# One nanobody, one helical groove: learning an interface by replacement

A lysine gives this site its character: a positive charge on a helix, with a tyrosine close by in sequence, in a surface otherwise rich in leucine, alanine and glycine. It belongs to an acyl-CoA-binding (ACB) domain protein from the fungal group Pleosporineae. The binder is a nanobody, a single antibody domain that reaches its target mainly through three loops, CDR1 to CDR3.

Target: MPGAKYTETYKKVSAMGEKLKAAGKQGPSNDEQLHLYAYAKVAEGKDFSEAKKPGMFDLAGKAKYNKWKEVVEANTSAKEAEDKYVELGEQLLAKHDN

Starting nanobody: QVQLQESGGGLEQPGGSLRLSCATSGVISRLLAIGWYRQAPGKQRELVATFRLGLPIYYADFVEGRFTISRDNAKNTVYLQMNGLRPEDTAVYYCHAYRLWFIGDGGDNYWGQGTQVTVSS

Predicted starting complex, target first:
């Protein structure tokens, strides 16, 4: 079960994302978004062996699946993923000044 | 949000040409895909041609060299040059953009309102 700091950061980052999307702003880079996605999956203990394989033309799903696989294959622990999510999330919150 | 506005549709004779334009509000170099779909009466919407980030341009088999997709990044505009038009090309043509978004398992799709292309027999 993820810790309180991760949970707080996840909520803030999600809210930031919704505000940026509503305002039509670009927000985090594609790579930053992929890392947020992948670290969240691993931090929450999601089992990559049960991940839905993306369809042939689903570029976003494919990128997300591949980044999640990369984080898993690097032997990233759930706790390490929490810490990396928080670090990246806090940087993005500071940068995108909502 | 990414906003898409198509133009350039109309009525044409078989063998004729049309150029469709799609003006976007977003920077097209960051999108995962931007291109064209079409939907003929009674048929499902189908992909015609699209740019894909980091991949070659995709053309559906039925295009067979008759259509060319292009873009002007400075104007944030994507074009579909349609040559050798046939009655079966009659459809509403939609501009489509696809972007990455970190929430959820997929991406976000954006569609224009469509522009009618009619090729008389």
């Amino acid at each position: 079960m993820p810790g309180a700091k991760y949970t707080e950061t996840y909520k803030k980052v999600s809210a930031m994302g919704e505000k940026l999307k509503a305002a039509g702003k670009q927000g985090p880079s594609n790579d930053e978004q992929l890392h947020l996605y992948a670290y969240a999956k691993v931090a929450e203990g999601k089992d990559f062996s049960e991940a839905k394989k993306p369809g042939m033309f689903d570029l976003a799903g494919k990128a997300k699946y591949n980044k999640w696989k990369e984080v898993v294959e690097a032997n990233t622990s759930a706790k390490e993923a929490e810490d990396k999510y928080v670090e990246l999330g806090e940087q993005l919150l500071a940068k995108h000044d909502n | 949000q990414v906003q898409l506005q198509e133009s350039g549709g109309g009525l044409e004779q078989p063998g004729g040409s049309l150029r469709l334009s799609c003006a976007t509000s977003g920077v097209i170099s960051r999108l995962l895909a931007i291109g064209w779909y079409r939907q003929a009466p009674g048929k499902q919407r189908e992909l015609v041609a699209t740019f894909r980030l980091g991949l070659p341009i995709y053309y559906a088999d039925f295009v067979e060299g008759r259509f060319t997709i292009s873009r002007d990044n400075a104007k944030n505009t994507v074009y579909l040059q349609m040559n050798g038009l046939r009655p079966e090309d009659t459809a509403v043509y939609y501009c489509h953009a696809y972007r990455l978004w970190f929430i959820g398992d997929g991406g976000d799709n954006y569609w224009g309102q469509g522009t009618q292309v009619t090729v008389s027999s």

Residues are numbered sequentially along each chain. The lysine is target Lys41, and in the starting design binder Asp105, in CDR3, forms a salt bridge with it. Around that contact, CDR3 lies along the target's helices, while CDR1 and CDR2 cover the loop and helix near target Leu59.

Everything here is computed: a structure prediction model supplied the complexes, and its confidence in each interface stands in for the effect of each change. Nothing was measured.

Each design starts from the parent, the best design so far. Try guessing each answer before reading on.

## 1. Tyr98Gln

Is Tyr98Gln, in CDR3, a favourable change for binding the target? Yes, it is predicted to be favourable, and Gln98 joins the parent. Tyr98 hydrogen-bonds to target Asp58 and lies against Leu59 and Ala60. Gln98 gives up the Asp58 bond, keeps both neighbours, and its side chain now bonds to their backbone. Binder Leu47 and Tyr58 also gain contact with target Phe57. A plausible reason is that a polar amide suits exposed backbone better than a phenol does.

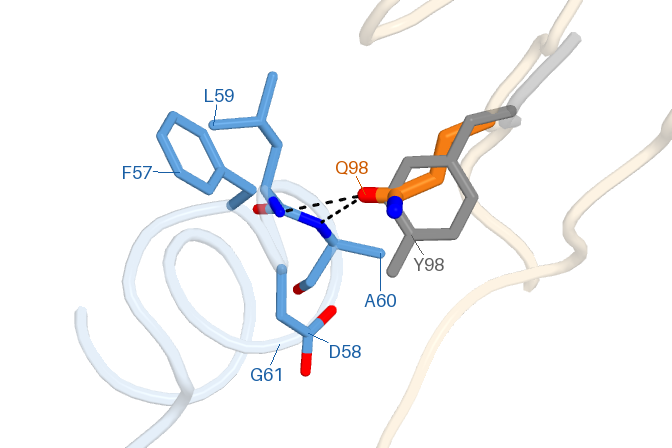
Close-up of Tyr98Gln, with the old side chain in gray, the new one in orange and target residues including Asp58, Leu59 and Ala60 in blue. Here and below, any dashes link polar atoms that lie close in one sampled model; some don't hold up in repeat predictions, and the text doesn't count them.

## 2. Arg30Ile, Gly104Tyr and Asp105Tyr

Is the set Arg30Ile (CDR1), Gly104Tyr and Asp105Tyr (both CDR3) likely to make the binder stickier toward the target? No, it is likely to be far less sticky, so the parent stays. Arg30 bonds to target Gln26, Gly27, Pro28 and Asn30; Ile30 keeps only a contact with Gln26. Tyr104 finds a hydrogen bond to target Glu18, but Tyr105 has no steady partner, where Asp105 had Tyr37 and Lys41. Backbone bonds from binder Trp101, Gly104 and Gly106 to Lys64 also go. Losing the negative charge opposite Lys41 probably hurts, though the three replacements can't be separated here.

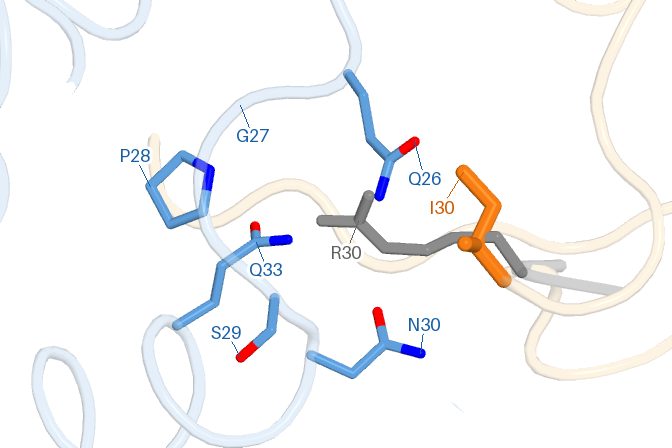
Close-up of Arg30Ile, with target residues including Gln26, Gly27, Pro28 and Asn30.

## 3. Tyr58Phe

Does Tyr58Phe, in CDR2, render the binder less effective at binding the target? No, it is predicted to be about equally effective, and the parent keeps Tyr58. Both side chains rest against target Phe57. Elsewhere, Arg30 loses its side-chain bond to the side chain of Gln26. The aromatic ring seems to be what matters here, with the hydroxyl adding little.

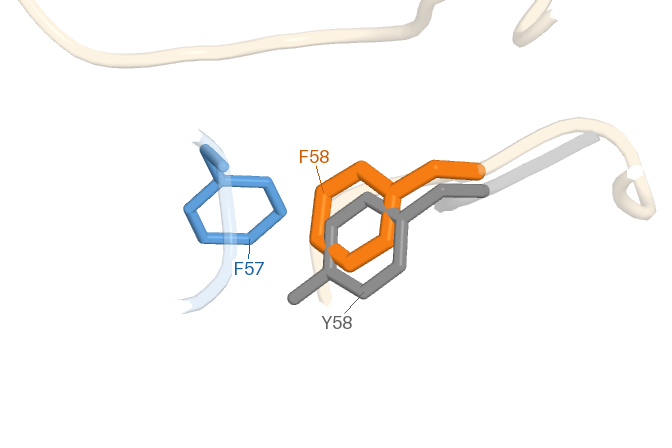
Close-up of Tyr58Phe beside target Phe57.

## 4. Arg30Thr, Gln98Phe and Phe102Met

Is the combination of Arg30Thr (CDR1), Gln98Phe and Phe102Met (both CDR3) a favourable change for binding the target? No, it is predicted to be strongly unfavourable, and the parent stands. In the parent, Arg30 holds the Gln26 to Asn30 stretch, Gln98 bonds to the backbone of Leu59 and Ala60, and Phe102 sits among Val13, Gly17, Gln33 and Leu36. For the new design the model settles on no trustworthy placement, so there are no new contacts to read and no way to share out the blame.

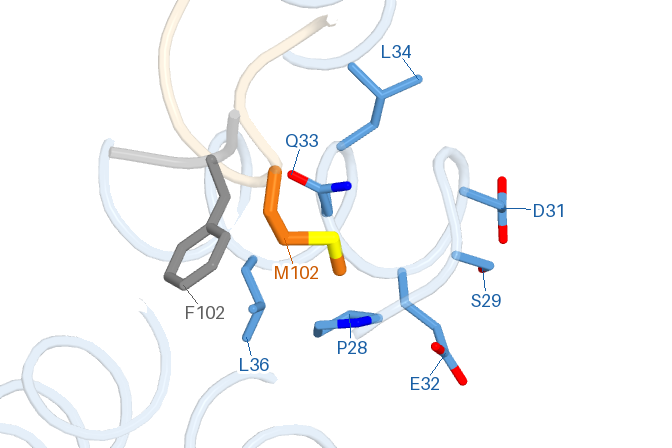
Close-up of Phe102Met, with the variant laid onto the earlier design's pose, near target residues including Pro28, Gln33 and Leu36.

## 5. Leu100Tyr

Is Leu100Tyr, in CDR3, likely to make the binder stickier toward the target? No, it is likely to be less sticky, so Leu100 stays. Leu100 nestles among target Asn30, Gln33, Leu34, Ala60 and Lys64. Tyr100 keeps Gln33, Leu34 and Lys64 but loses Asn30 and Ala60. Trp101 picks up new contacts with Leu20 and Gln26, while the backbone bonds from Trp101 and Gly104 to Lys64 disappear. The likely reason is size: the bulkier ring seems to fit this spot less well.

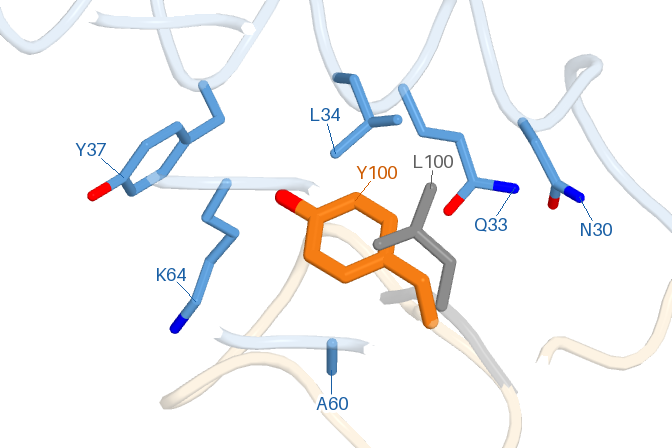
Close-up of Leu100Tyr, with target residues including Asn30, Gln33, Leu34, Ala60 and Lys64.

## 6. Gln98Leu, Leu100Phe and Gly104Ser

Does the CDR3 set Gln98Leu, Leu100Phe and Gly104Ser render the binder less effective at binding the target? Yes, it is predicted to be less effective, and the parent is unchanged. Leu98 still touches Leu59 but can't make Gln98's side-chain bonds to the backbone there. Phe100 loses Asn30 and Ala60, just as Tyr100 did. Ser104 trades a backbone bond to Lys64 for a hydrogen bond to Lys21. Lost polarity at 98 may contribute, but the replacements came together and their shares are unknown.

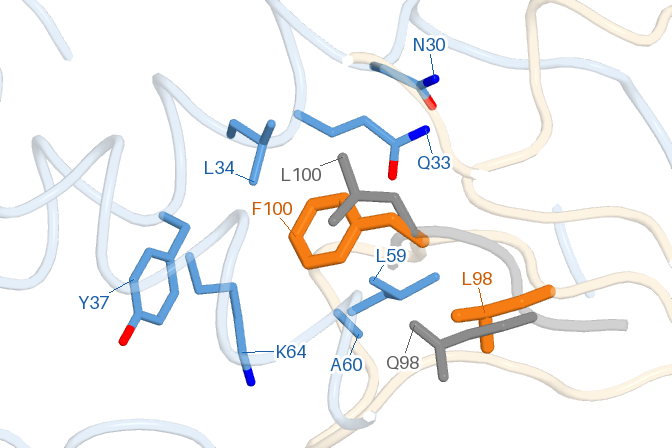
Close-up of Leu100Phe and Gln98Leu, with target residues including Asn30, Gln33, Leu34, Leu59 and Ala60.

## 7. Trp101Ala

Is Trp101Ala, in CDR3, a favourable change for binding the target? It is predicted to be neutral, neither favourable nor harmful, and the parent keeps Trp101 for now. The indole lies against target Gly17 and Lys21, and Ala101 gives up both. The backbone bond from this position to Lys64 survives. Next door, Phe102 gains Pro28 but loses its own backbone bond to Gln33. The large side chain apparently earns little here, since removing it costs almost nothing.

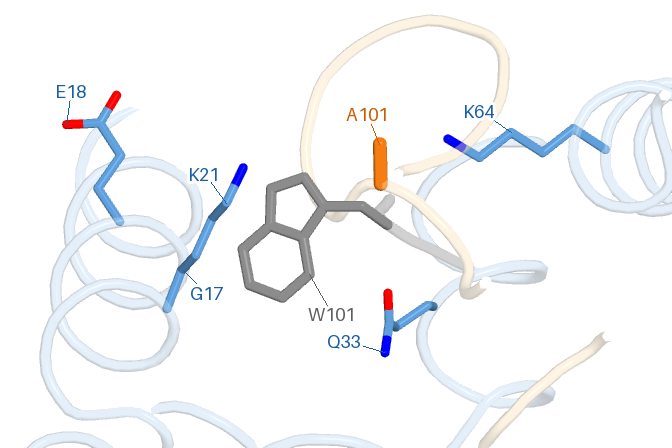
Close-up of Trp101Ala, with target residues including Gly17, Lys21 and Lys64.

## 8. Val27Ser, Leu32Glu and Arg52Met

Is the group Val27Ser, Leu32Glu (both CDR1) and Arg52Met (CDR2) likely to make the binder stickier toward the target? No, it is likely to be less sticky, and the parent holds. Position 27 only grazes target Gln26 either way. Leu32 rests on Leu59 and Ala60; Glu32 keeps Ala60, loses Leu59 and bonds to Asn30. Met52 still reaches Leu59, as Arg52 did. A charged side chain on an apolar patch is a reasonable suspect, though not an isolated one.

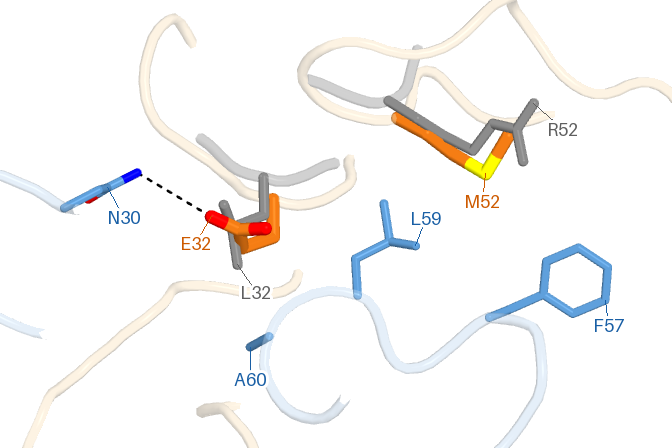
Close-up of Leu32Glu and Arg52Met, with target residues Asn30, Phe57, Leu59 and Ala60.

## 9. Ile28Leu, Ala33Gly and Trp101Ala

Does the set Ile28Leu, Ala33Gly (both CDR1) and Trp101Ala (CDR3) render the binder less effective at binding the target? No, it is predicted to be more effective, and all three replacements enter the parent. Position 28 has no steady target contact before or after, and position 33 only brushes Leu59. Ala101 behaves as it did alone: it drops Gly17 and Lys21 and keeps the backbone bond to Lys64, while Phe102 again swaps its Gln33 bond for contact with Pro28. These contacts don't explain the gain.

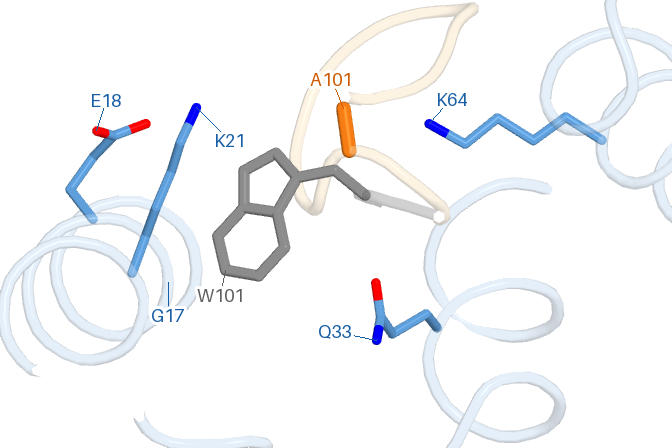
Close-up of Trp101Ala within the three-part design, with target residues including Gly17, Lys21 and Lys64.

## 10. Ile103Val

Is Ile103Val, in CDR3, a favourable change for binding the target? It is expected to be neutral, and the parent keeps Ile103. Both side chains rest against target Ser14. Arg99 loses its side-chain bond to the backbone of Gln26, with no clear effect on the prediction. Valine is only slightly smaller and equally apolar, which probably explains the tie.

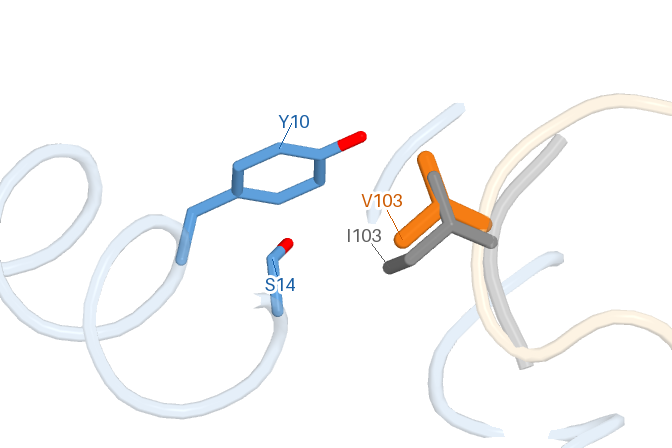
Close-up of Ile103Val, with target residues Tyr10 and Ser14.

## 11. Arg30Ser, Leu31Phe, Ile34Val and Leu53Arg

Is the set Arg30Ser, Leu31Phe, Ile34Val (all CDR1) and Leu53Arg (CDR2) likely to make the binder stickier toward the target? Yes, it is likely to be stickier, and all four replacements are carried forward. Ser30 keeps contact with Gln26 but gives up Arg30's bonds along Gln26 to Asn30. Positions 31 and 34 have no steady contact before or after, and 53 merely grazes Asn30. Elsewhere, Gln1 gains a backbone-to-backbone bond with Ala22, Val2 meets Gly24, and Arg99 now bonds to the backbone of Gly24 rather than Gln26. Those gains may help, but no single replacement can claim the credit.

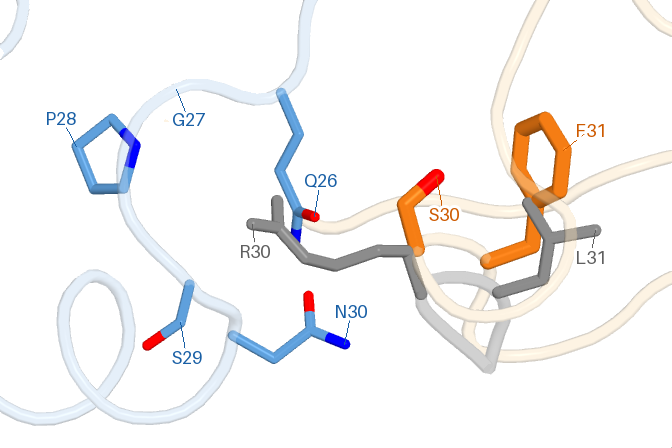
Close-up of Arg30Ser and Leu31Phe, with target residues including Gln26, Gly27, Pro28 and Asn30.

## 12. Phe102Gln

Does Phe102Gln, in CDR3, render the binder less effective at binding the target? Yes, it is predicted to be less effective, so Phe102 remains. In the current parent, Phe102 sits among Val13, Met16, Gly17, Leu20, Pro28 and Gln33. Gln102 keeps only Gly17. A polar side chain is probably a poor substitute for an aromatic ring in this largely apolar pocket.

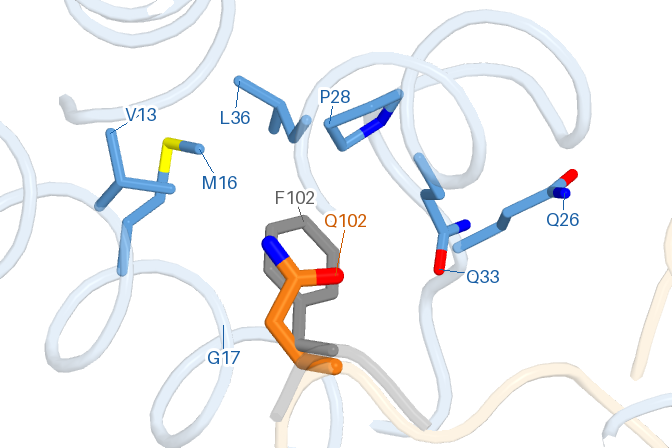
Close-up of Phe102Gln, with target residues including Val13, Met16, Gly17, Pro28 and Gln33.

## 13. Asp105Asn

Is Asp105Asn, in CDR3, a favourable change for binding the target? No, it is predicted to be strongly unfavourable, and Asp105 stays. Asn105 still hydrogen-bonds to target Tyr37 and also to Lys41, but the salt bridge with Lys41 is gone. Contacts from Gln1, Val2 and Ser30 fall away too. With size nearly unchanged, the lost negative charge is the likeliest cause.

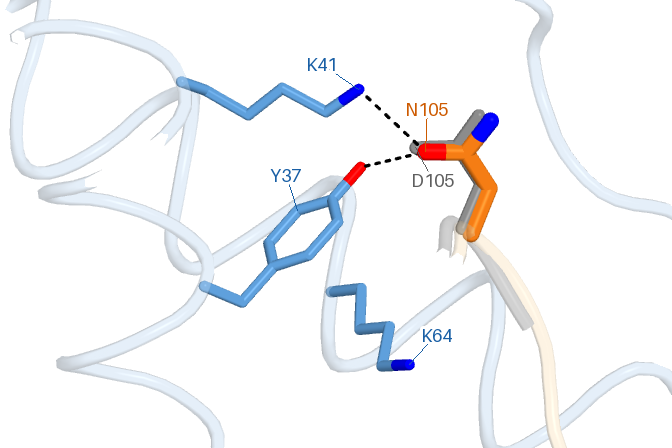
Close-up of Asp105Asn, with target residues Tyr37, Lys41 and Lys64.

## 14. Arg52Phe, Phe102Ser, Gly104Asn and Gly106Asn

Is the set Arg52Phe (CDR2), Phe102Ser, Gly104Asn and Gly106Asn (all CDR3) likely to make the binder stickier toward the target? No, it is likely to be far less sticky, and the parent stands. Phe52 keeps Leu59 and adds Phe57, but Ser102 only grazes Gln33. Asn104 gains Tyr10, Ser14 and Tyr85 while losing its backbone bond to Lys64, and Asn106 loses that bond as well. The whole binder shifts on the target. Emptying the Phe102 pocket may matter most, but the set doesn't isolate it.

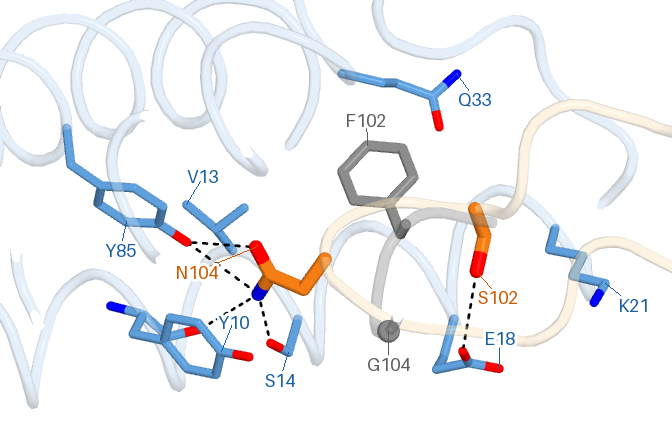
Close-up of Phe102Ser and Gly104Asn, with target residues including Tyr10, Ser14, Gln33 and Tyr85.

## 15. Gly33Phe, Arg52Lys and Ile103Val

Does the set Gly33Phe (CDR1), Arg52Lys (CDR2) and Ile103Val (CDR3) render the binder less effective at binding the target? Yes, it is predicted to be much less effective, and nothing is carried forward. Phe33 now leans on Leu59, whereas Lys52 loses the steady contact Arg52 had there. Val103 makes only marginal contacts, and those of Gln1, Val2 and Ser30 vanish. Ile103Val was neutral alone in an earlier parent, so the bulk added at 33 or the change at 52 is more suspect.

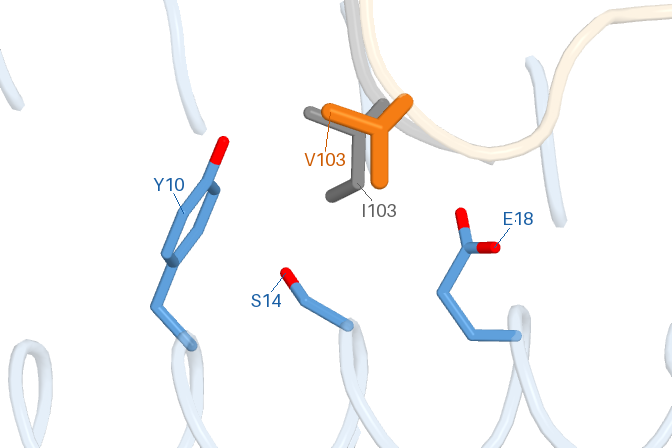
Close-up of Ile103Val within the three-part design, with target residues Tyr10, Ser14 and Glu18.

## 16. Leu100Ile, Ile103Val, Gly104Arg and Tyr110Gln

Is the CDR3 set Leu100Ile, Ile103Val, Gly104Arg and Tyr110Gln a favourable change for binding the target? No, it is predicted to be strongly unfavourable, and the parent remains. Ile100 keeps Asn30, Gln33 and Leu34 but loses Ala60 and Lys64. Val103 only grazes Ser14 and Gly17, and Gln110 drops a marginal contact with Lys21. Arg104 retains the backbone bond to Lys64, yet it brings a positive charge close to a lysine, a plausible but unproven cause.

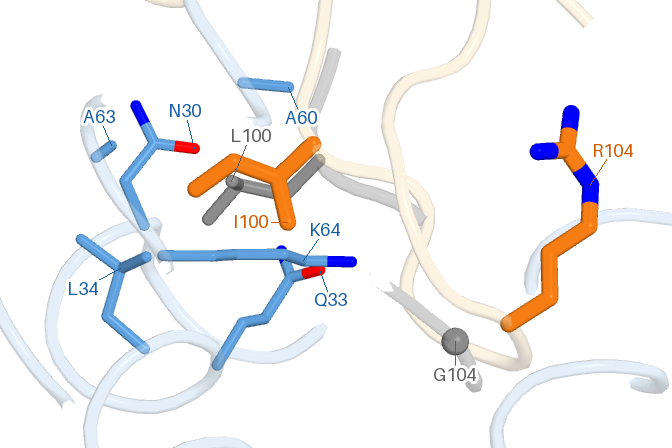
Close-up of Leu100Ile and Gly104Arg, with target residues including Asn30, Leu34, Ala60 and Lys64.

## The best design and what this target wants

The best design is the one from section 11, predicted to bind far better than the start.

Final nanobody: QVQLQESGGGLEQPGGSLRLSCATSGVLSSFLGVGWYRQAPGKQRELVATFRRGLPIYYADFVEGRFTISRDNAKNTVYLQMNGLRPEDTAVYYCHAQRLAFIGDGGDNYWGQGTQVTVSS

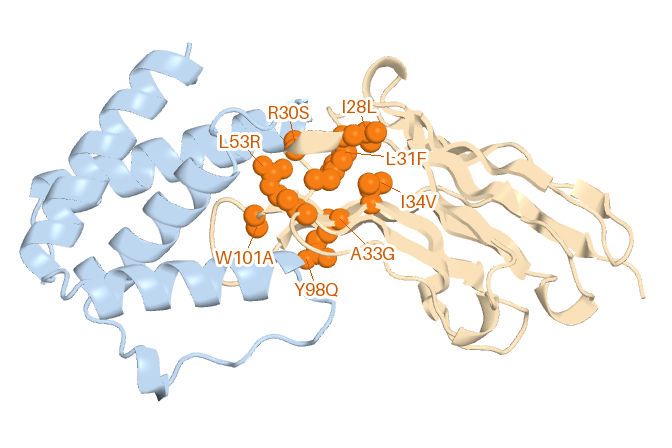
The whole final complex, with the target in pale blue, the binder in pale orange and the side chains that differ from the start as orange spheres.

The predictions favor building around CDR3. Position 105 wants a negative charge for Lys41: even the close mimic asparagine does badly. Position 102 wants a large aromatic side chain among Val13, Met16, Leu20 and Pro28; glutamine alone weakens the prediction, and methionine and serine appear only in failing sets. Position 100 favors leucine, since tyrosine alone does worse and phenylalanine and isoleucine sit in losing groups.

At 98, glutamine beats tyrosine, apparently by bonding to the backbone around Leu59. Position 101 can be small, and 103 accepts isoleucine or valine, at least when changed alone. Position 58 needs an aromatic ring near Phe57, with or without the hydroxyl.

Other lessons are softer because the edits came together. Keep glycine at 104 and 106, where backbone bonds meet Lys64; keep leucine at 32 and arginine at 52, near Leu59. Serine at 30 belongs to a winning set, but its own share is unknown.

What to avoid, on these predictions, is removing the charge facing Lys41, putting polar side chains in the Phe102 pocket, and adding bulk at position 100.